# Nanobody design against a Terrabacteria ribonuclease domain-containing protein

A helical glutamate is the most distinctive residue of this target site, with a stretch of the starting nanobody's CDR2 backbone hydrogen-bonded to it. The target is a ribonuclease domain-containing protein from the Terrabacteria group, and the sequence shown may be one domain of it.

Target sequence: MPIDEERALLDSLKHVDDGTIPNGNLSRRWAIPFRNRYGDLPSGSYREYRVAPPLGITNAGPRRIVKNIDTGEVYYTWTHYEDAGEPAFVRIR

Starting nanobody (VHH): QVQLQESGGGSVQAGGSLKLSCAASGRTISSLSVGWFRQAPGQDREFVATIGSLGLILYADSVKGRFTISRDNAKNTGYLQMNSLKPEDTAVYYCAAALRFPGPRIRLYDYWGQGTQVTVSS

The predicted pose of the binder on its target:
Amino acid sequence: MPIDEERALLDSLKHVDDGTIPNGNLSRRWAIPFRNRYGDLPSGSYREYRVAPPLGITNAGPRRIVKNIDTGEVYYTWTHYEDAGEPAFVRIR
Amino acid sequence: QVQLQESGGGSVQAGGSLKLSCAASGRTISSLSVGWFRQAPGQDREFVATIGSLGLILYADSVKGRFTISRDNAKNTGYLQMNSLKPEDTAVYYCAAALRFPGPRIRLYDYWGQGTQVTVSS
Repeated sequence: MPIDEERALLDSLKHVDDGTIPNGNLSRRWAIPFRNRYGDLPSGSYREYRVAPPLGITNAGPRRIVKNIDTGEVYYTWTHYEDAGEPAFVRIR
Repeated sequence: QVQLQESGGGSVQAGGSLKLSCAASGRTISSLSVGWFRQAPGQDREFVATIGSLGLILYADSVKGRFTISRDNAKNTGYLQMNSLKPEDTAVYYCAAALRFPGPRIRLYDYWGQGTQVTVSS
């Protein structure tokens, strides 16, 4: 059964909020530094978290949560900047 | 198929409030993601807010803290409560819906209302 994007995001958010690590492949490269290389987010110290990819994707996929560890602000991206004309990130909280 | 009809638009003074409604038919609103977009003259249509079928809510930064998206499953209707309105909020507001969670991605919304005008005077 394909995993719904909303469910995948909510599942990862629970781990981010609780400070826990998901089981399986999502635990790989969990809470790693995010460089904010293109300046799409305000200046700050960020961590990157995985969100389950779309069905049929064999790698980590394009979906990430990015958290500012200084402020607690949390962002979501679904494309890793691949779609022109849409925001690279949306703020969750 | 899903049909959407917006209502509640109008003219208000800056600092005022309006509540927009989006009546859905053809499918229960609880199974949909519902979004609000707006378009000012000469501008591209832009994301305002969305609520997913599981209850995840996202807002554009420009409206966060002033606007509240909600839905009433018994009335099959989505809502956008707009407080502390500014002249910059003047636009045609569109309700949109999808079966999956599109977030702010306008191209992923399959169903659209006809729009309702909101005008905020200084």

Numbering runs sequentially along each chain and follows no antibody scheme. Every structure and every reported effect rests on computation, not measurement.

The glutamate is target E6, and its backbone partners are binder S53, L54, G55 and L56. Binder L54 and L56 also lie against the helix that carries E6, while L58 meets target strand residues V90 and I92. In CDR3, binder F101 contacts target E5 and E6, P104 rests on target W78 and V90, and R105 forms a salt bridge with target E5. Each round applies one change to the baseline, the best design so far.

## 1. G52R

G52R places a long, positive side chain at a CDR2 glycine that only grazes target E6. With this change applied, binding is predicted to be greatly reduced. The variant has no reliable pose. Although arginine could in principle pair with glutamate, there may be no room for it beside the loop that holds E6.

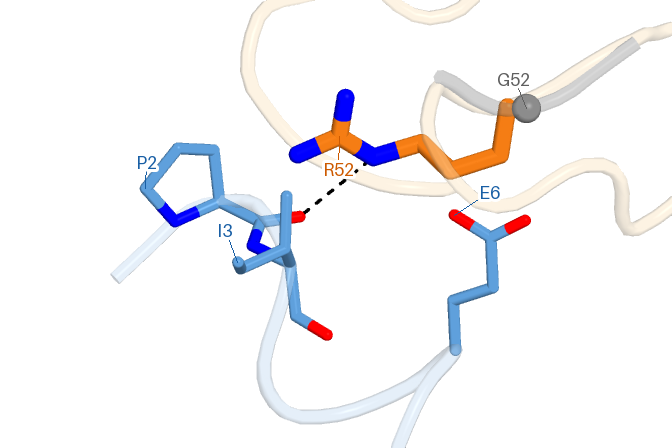
G52R near target P2, I3 and E6, with the old residue in gray, the new one in orange and target residues in blue. Each close-up shows one of several predicted models, with close polar atoms joined by dashes; some don't hold up in repeat predictions, and the text doesn't count them.

## 2. G52Y

G52Y puts an uncharged aromatic ring on the same glycine at the edge of target E6. Here, modelled binding gets much worse. The nanobody again cannot be placed with confidence, which suggests that bulk or the loss of glycine's backbone freedom matters more than charge.

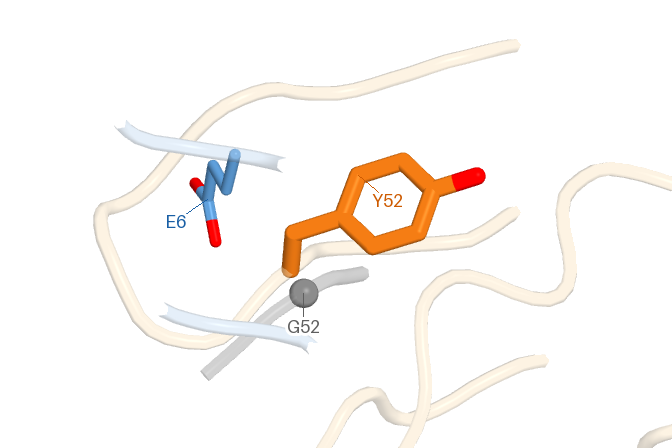
G52Y beside target E6.

## 3. S53E

S53E makes an acid of a CDR2 serine whose backbone bonds to target E6. The change keeps predicted affinity about at baseline and is not carried forward. Binder E53 makes the same backbone hydrogen bond. A main-chain contact probably depends little on the side chain, even one that shares the charge of E6.

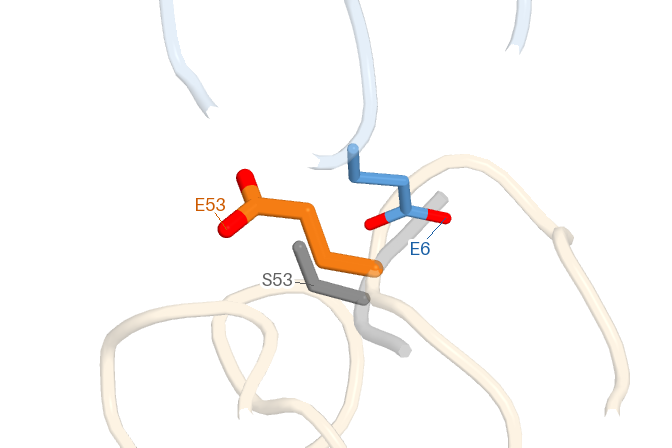
S53E shown with target E6.

## 4. R105W

R105W replaces the CDR3 arginine that pairs with target E5 and lies against target W78 and E86. With tryptophan in place, binding is expected to be reduced. No dependable pose emerges. A plausible cause is that the neutral indole offers packing surface but cannot form the salt bridge.

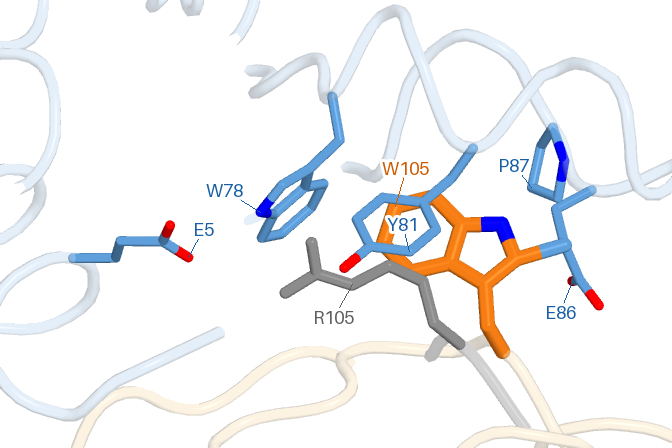
R105W among target E5, W78, Y81, E86 and P87.

## 5. L58G

L58G removes the CDR2 side chain that rests on target V90 and I92. In this case, predicted binding gets better, and the variant becomes the baseline.

Binder G58 only brushes target V90, R91 and I92, but framework F47 now packs against V90. Binder F101 trades its contact with target E5 for one with W78, and binder R105 comes near the like-charged target R63. Removing the leucine may let the surrounding binder surface settle against the target strand, which would outweigh the local loss of packing.

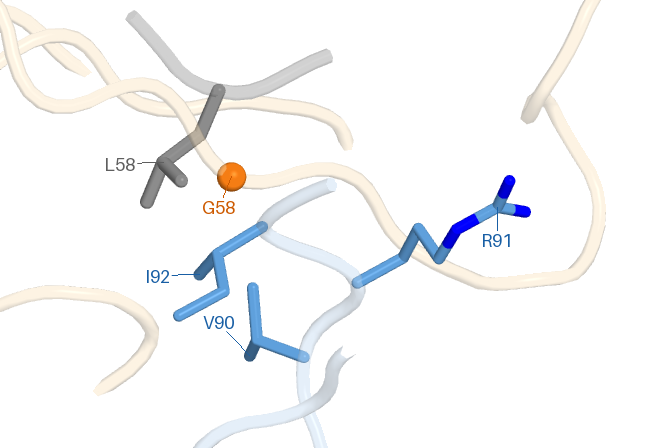
L58G opposite target V90, R91 and I92.

## 6. L108A

L108A shortens a CDR3 leucine that has no persistent contact with the target. Against the baseline, which now carries L58G, it leaves computed affinity roughly unchanged and is not kept. The alanine likewise makes no lasting contact, although binder R107 picks up packing with target D83. Position 108 appears to contribute little to the interface.

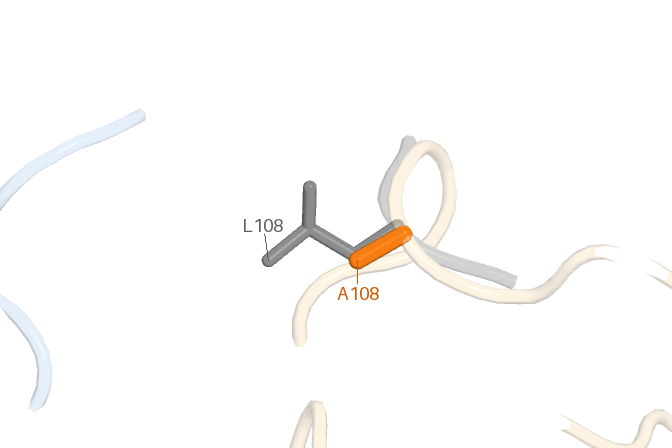
L108A, with no target residue near enough to be drawn.

## 7. G58Y

G58Y adds a large ring where the baseline glycine lightly touches target V90, R91 and I92. With this change applied, modelled binding is reduced.

The tyrosine packs against target V90 and I92, and the pose shifts. Binder R107 gains a salt bridge to target E86, but binder F47 leaves V90, F101 leaves target W78, and binder Y59 loses a main-chain hydrogen bond with target R91. Like the original leucine, tyrosine seems to make its own contacts at the expense of a better overall fit.

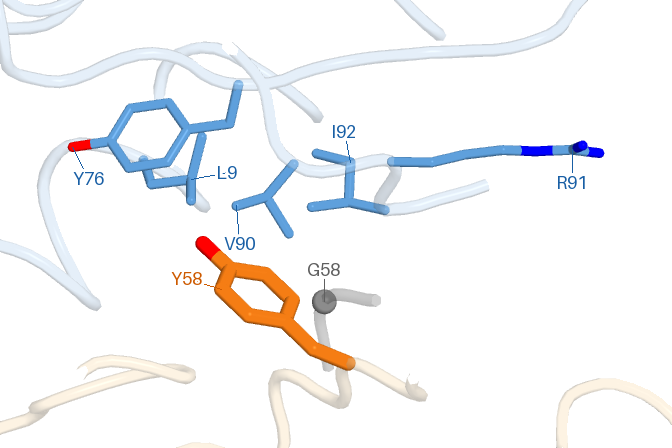
G58Y with target L9, Y76, V90, R91 and I92.

## 8. G58R

G58R gives the same glycine, just in reach of the target strand, a flexible cationic side chain. Predicted binding gets far worse, and no binding mode is well defined. Arginine probably crowds the strand, and its charge may be unwelcome near target R91.

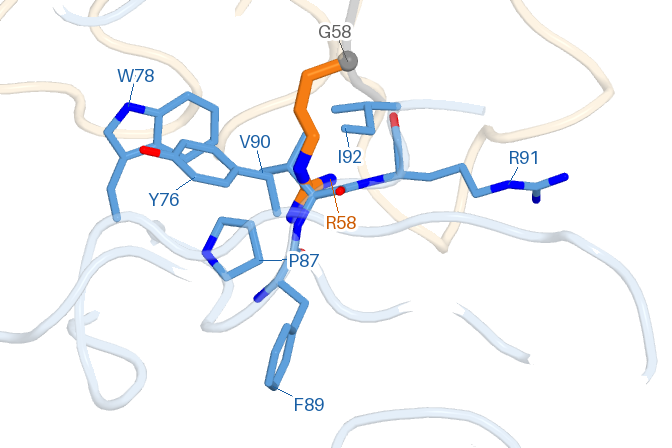
G58R laid onto the baseline pose, near target residues including W78, V90, R91 and I92.

## 9. L56S

L56S puts a small polar residue in place of a CDR2 leucine that packs against target E6, L9 and L10 and bonds to E6 through its backbone. Relative to the baseline, it lowers predicted affinity.

Serine keeps the backbone bond and adds a side-chain hydrogen bond to E6, but no longer reaches L9. Binder F101 gains contact with target E5 and L9 while leaving W78. The extra polar bond apparently does not make up for leucine's hydrophobic fit against the helix.

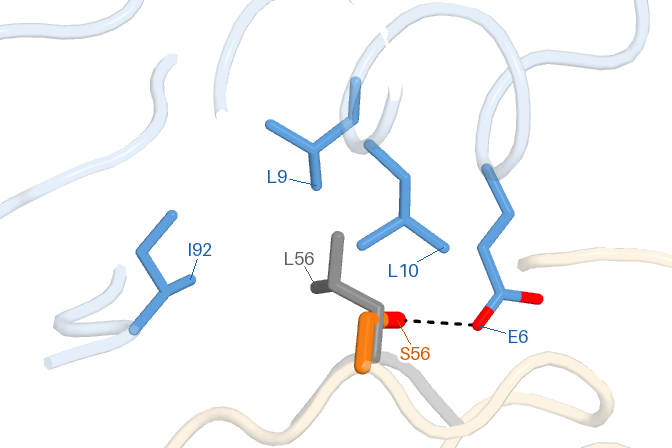
L56S beside target E6, L9, L10 and I92.

## 10. F101N

F101N exchanges the CDR3 ring that lies against target E6 and W78 for a small amide. With asparagine in place, binding is expected to be reduced.

Binder N101 still touches E6 and makes a backbone hydrogen bond to W78, and binder L56 now also contacts W78. The loss of aromatic surface likely costs more than these additions return.

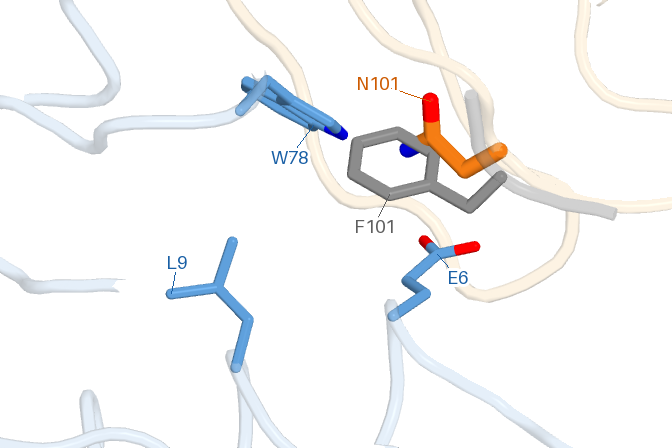
F101N with target E6, L9 and W78.

## 11. G58D

G58D introduces a short acid at the glycine that skims target V90, R91 and I92. Here, computed binding gets much worse, and the complex has no trustworthy pose. Nearby R91 evidently does not rescue a negative charge. Since leucine, tyrosine, arginine and aspartate all trail glycine, limited space is the likely common cause, with a further penalty for charge beside V90 and I92.

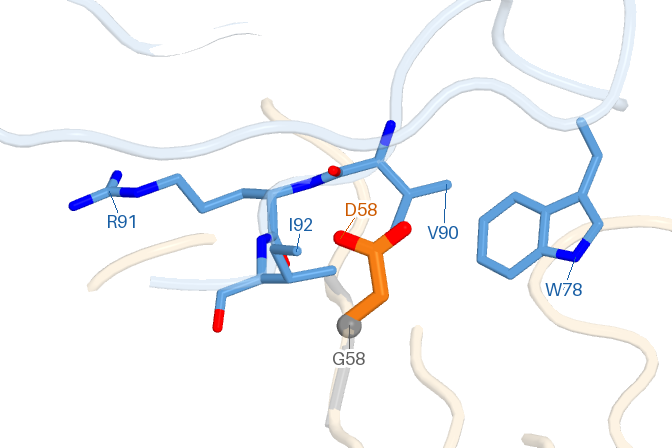
G58D laid onto the baseline pose, with target W78, V90, R91 and I92.

## 12. L56Y

L56Y enlarges the CDR2 leucine that covers target E6, L9 and L10. Compared with the baseline, it lowers modelled affinity.

Tyrosine retains the backbone bond and the packing with E6 and L9, but reaches target I92 instead of L10. Binder L54 also loses L10, and F101 moves from target W78 to E5. Taken with the serine result, this suggests that a medium-sized aliphatic side chain best matches this face of the helix.

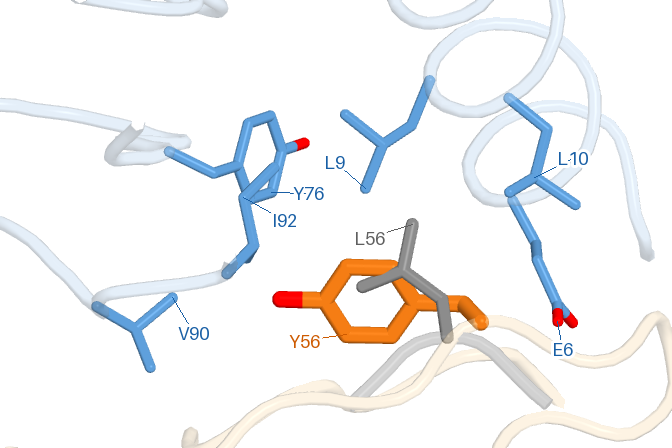
L56Y among target E6, L9, L10, Y76, V90 and I92.

## 13. R105E

R105E reverses the charge of the CDR3 arginine, which in this baseline pairs with target E5, rests on W78 and sits near target R63. With the reversal applied, binding is predicted to be sharply reduced.

Binder E105 packs against W78 and hydrogen-bonds to it, but the salt bridge is gone, as is the contact of binder F101 with W78. Attraction to E5 seems to matter far more than any repulsion from R63.

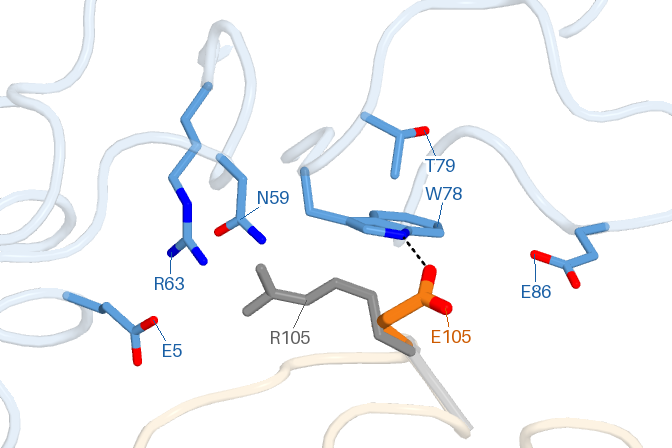
R105E with surrounding target residues, including E5, R63, W78 and E86.

## 14. G103Y

G103Y builds a ring onto a CDR3 glycine in marginal contact with target W78. For this change, predicted binding gets much worse.

The tyrosine hydrogen-bonds to target E5, R63 and Y76 and packs against E5, Y76 and W78. Binder R107 gains contact with target D83, while F101 loses W78. These largely favorable-looking contacts do not explain the result. One possibility is that the loop needs glycine to adopt its shape without strain.

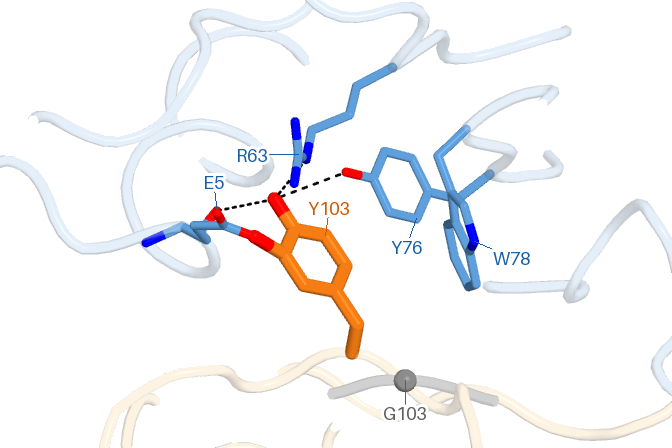
G103Y beside target E5, R63, Y76 and W78.

## 15. G52T

G52T adds a compact, branched side chain to the CDR2 glycine bordering target E6. Against the baseline, it lowers predicted affinity steeply, leaving no credible pose. Threonine is much smaller than arginine or tyrosine yet also fares very poorly, so the loop probably depends on glycine itself.

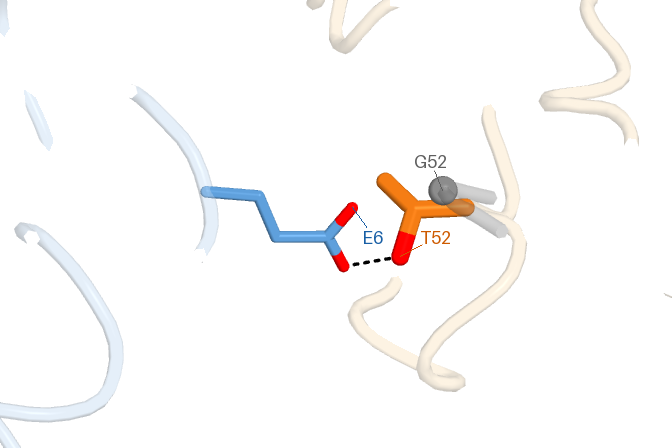
G52T next to target E6.

## 16. F101W

F101W extends the CDR3 aromatic ring that contacts target E6 and W78. With this change applied, binding is predicted to be enhanced, and F101W joins L58G in the baseline.

Binder W101 packs against target E5, E6, L9 and Y76, giving up W78, and binder R105 is no longer close to target R63. The larger indole appears to span the helix and the neighboring strand. This reading fits the order seen at this position, where asparagine trails phenylalanine and tryptophan leads.

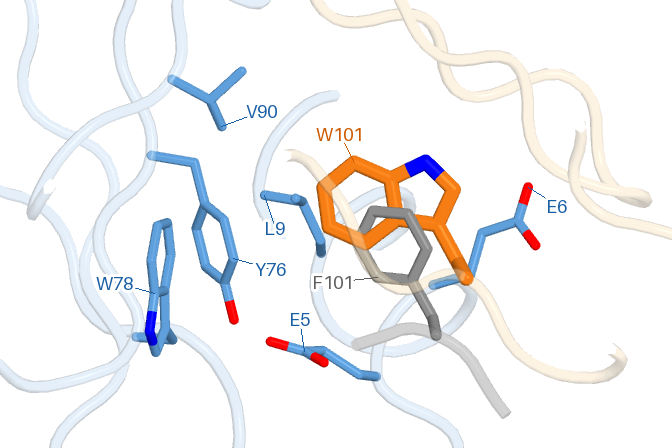
F101W among target E5, E6, L9, Y76, W78 and V90.

## 17. R105A

R105A truncates the CDR3 arginine that bridges to target E5 and lies on W78. Here, modelled binding gets far worse.

Alanine still touches W78 but cannot make the salt bridge. Framework contacts also disappear, as binder D61 loses its hydrogen bond and packing with target Y75, and binder K64 leaves target R93. With tryptophan and glutamate also unfavorable, the pairing with E5 probably helps to orient the whole nanobody.

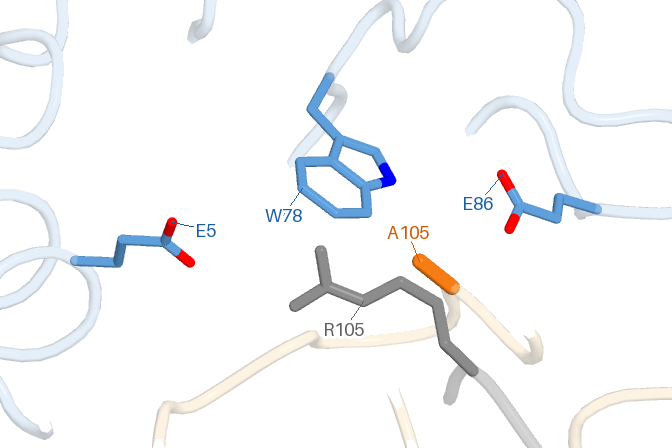
R105A with target E5, W78 and E86.

## Final design

The best design carries L58G and F101W, and its predicted binding is far better than that of the starting nanobody. The modelled interface is of moderate confidence.

Final sequence: QVQLQESGGGSVQAGGSLKLSCAASGRTISSLSVGWFRQAPGQDREFVATIGSLGLIGYADSVKGRFTISRDNAKNTGYLQMNSLKPEDTAVYYCAAALRWPGPRIRLYDYWGQGTQVTVSS

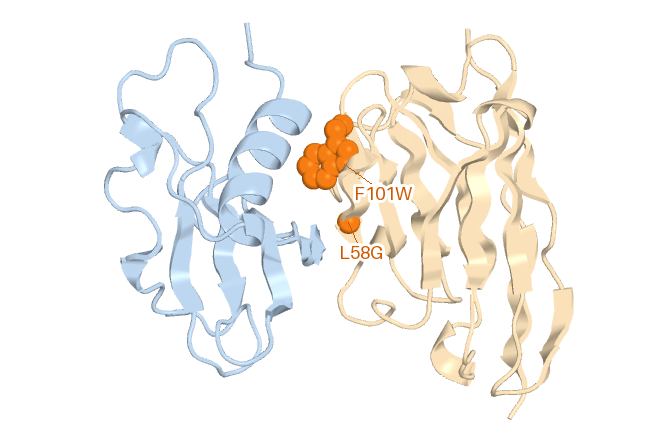
The final complex, with the target in pale blue, the binder in pale orange and the changed positions, L58G and F101W, as orange spheres.

## What the target wants from a binder

At the target helix, the predictions favor a CDR2 backbone that holds E6 through binder positions 53 to 56, with glycine at 52 and leucine at 56. Binder L54 adds packing, although no alternative is tested. In CDR3, they favor a large aromatic residue at 101 that reaches target L9 and Y76, glycine at 103, and arginine at 105 to pair with target E5. Binder P104 covers target W78 and V90.

Along the target strand, glycine is favored at binder position 58. It accompanies a broad contact surface in which binder F47 meets target V90, Y59 bonds to the backbone of target R91, D61 engages target Y75 and R91, and K64 lies against target R91 and R93.

The predictions argue against adding side chains at binder positions 52, 58 and 103, using a small polar or bulky aromatic residue at 56, putting a small polar residue at 101, or removing the positive charge at 105. S53E and L108A are tolerated without gain. Across the site, new contacts at a changed residue are a poor guide unless the rest of the interface also fits.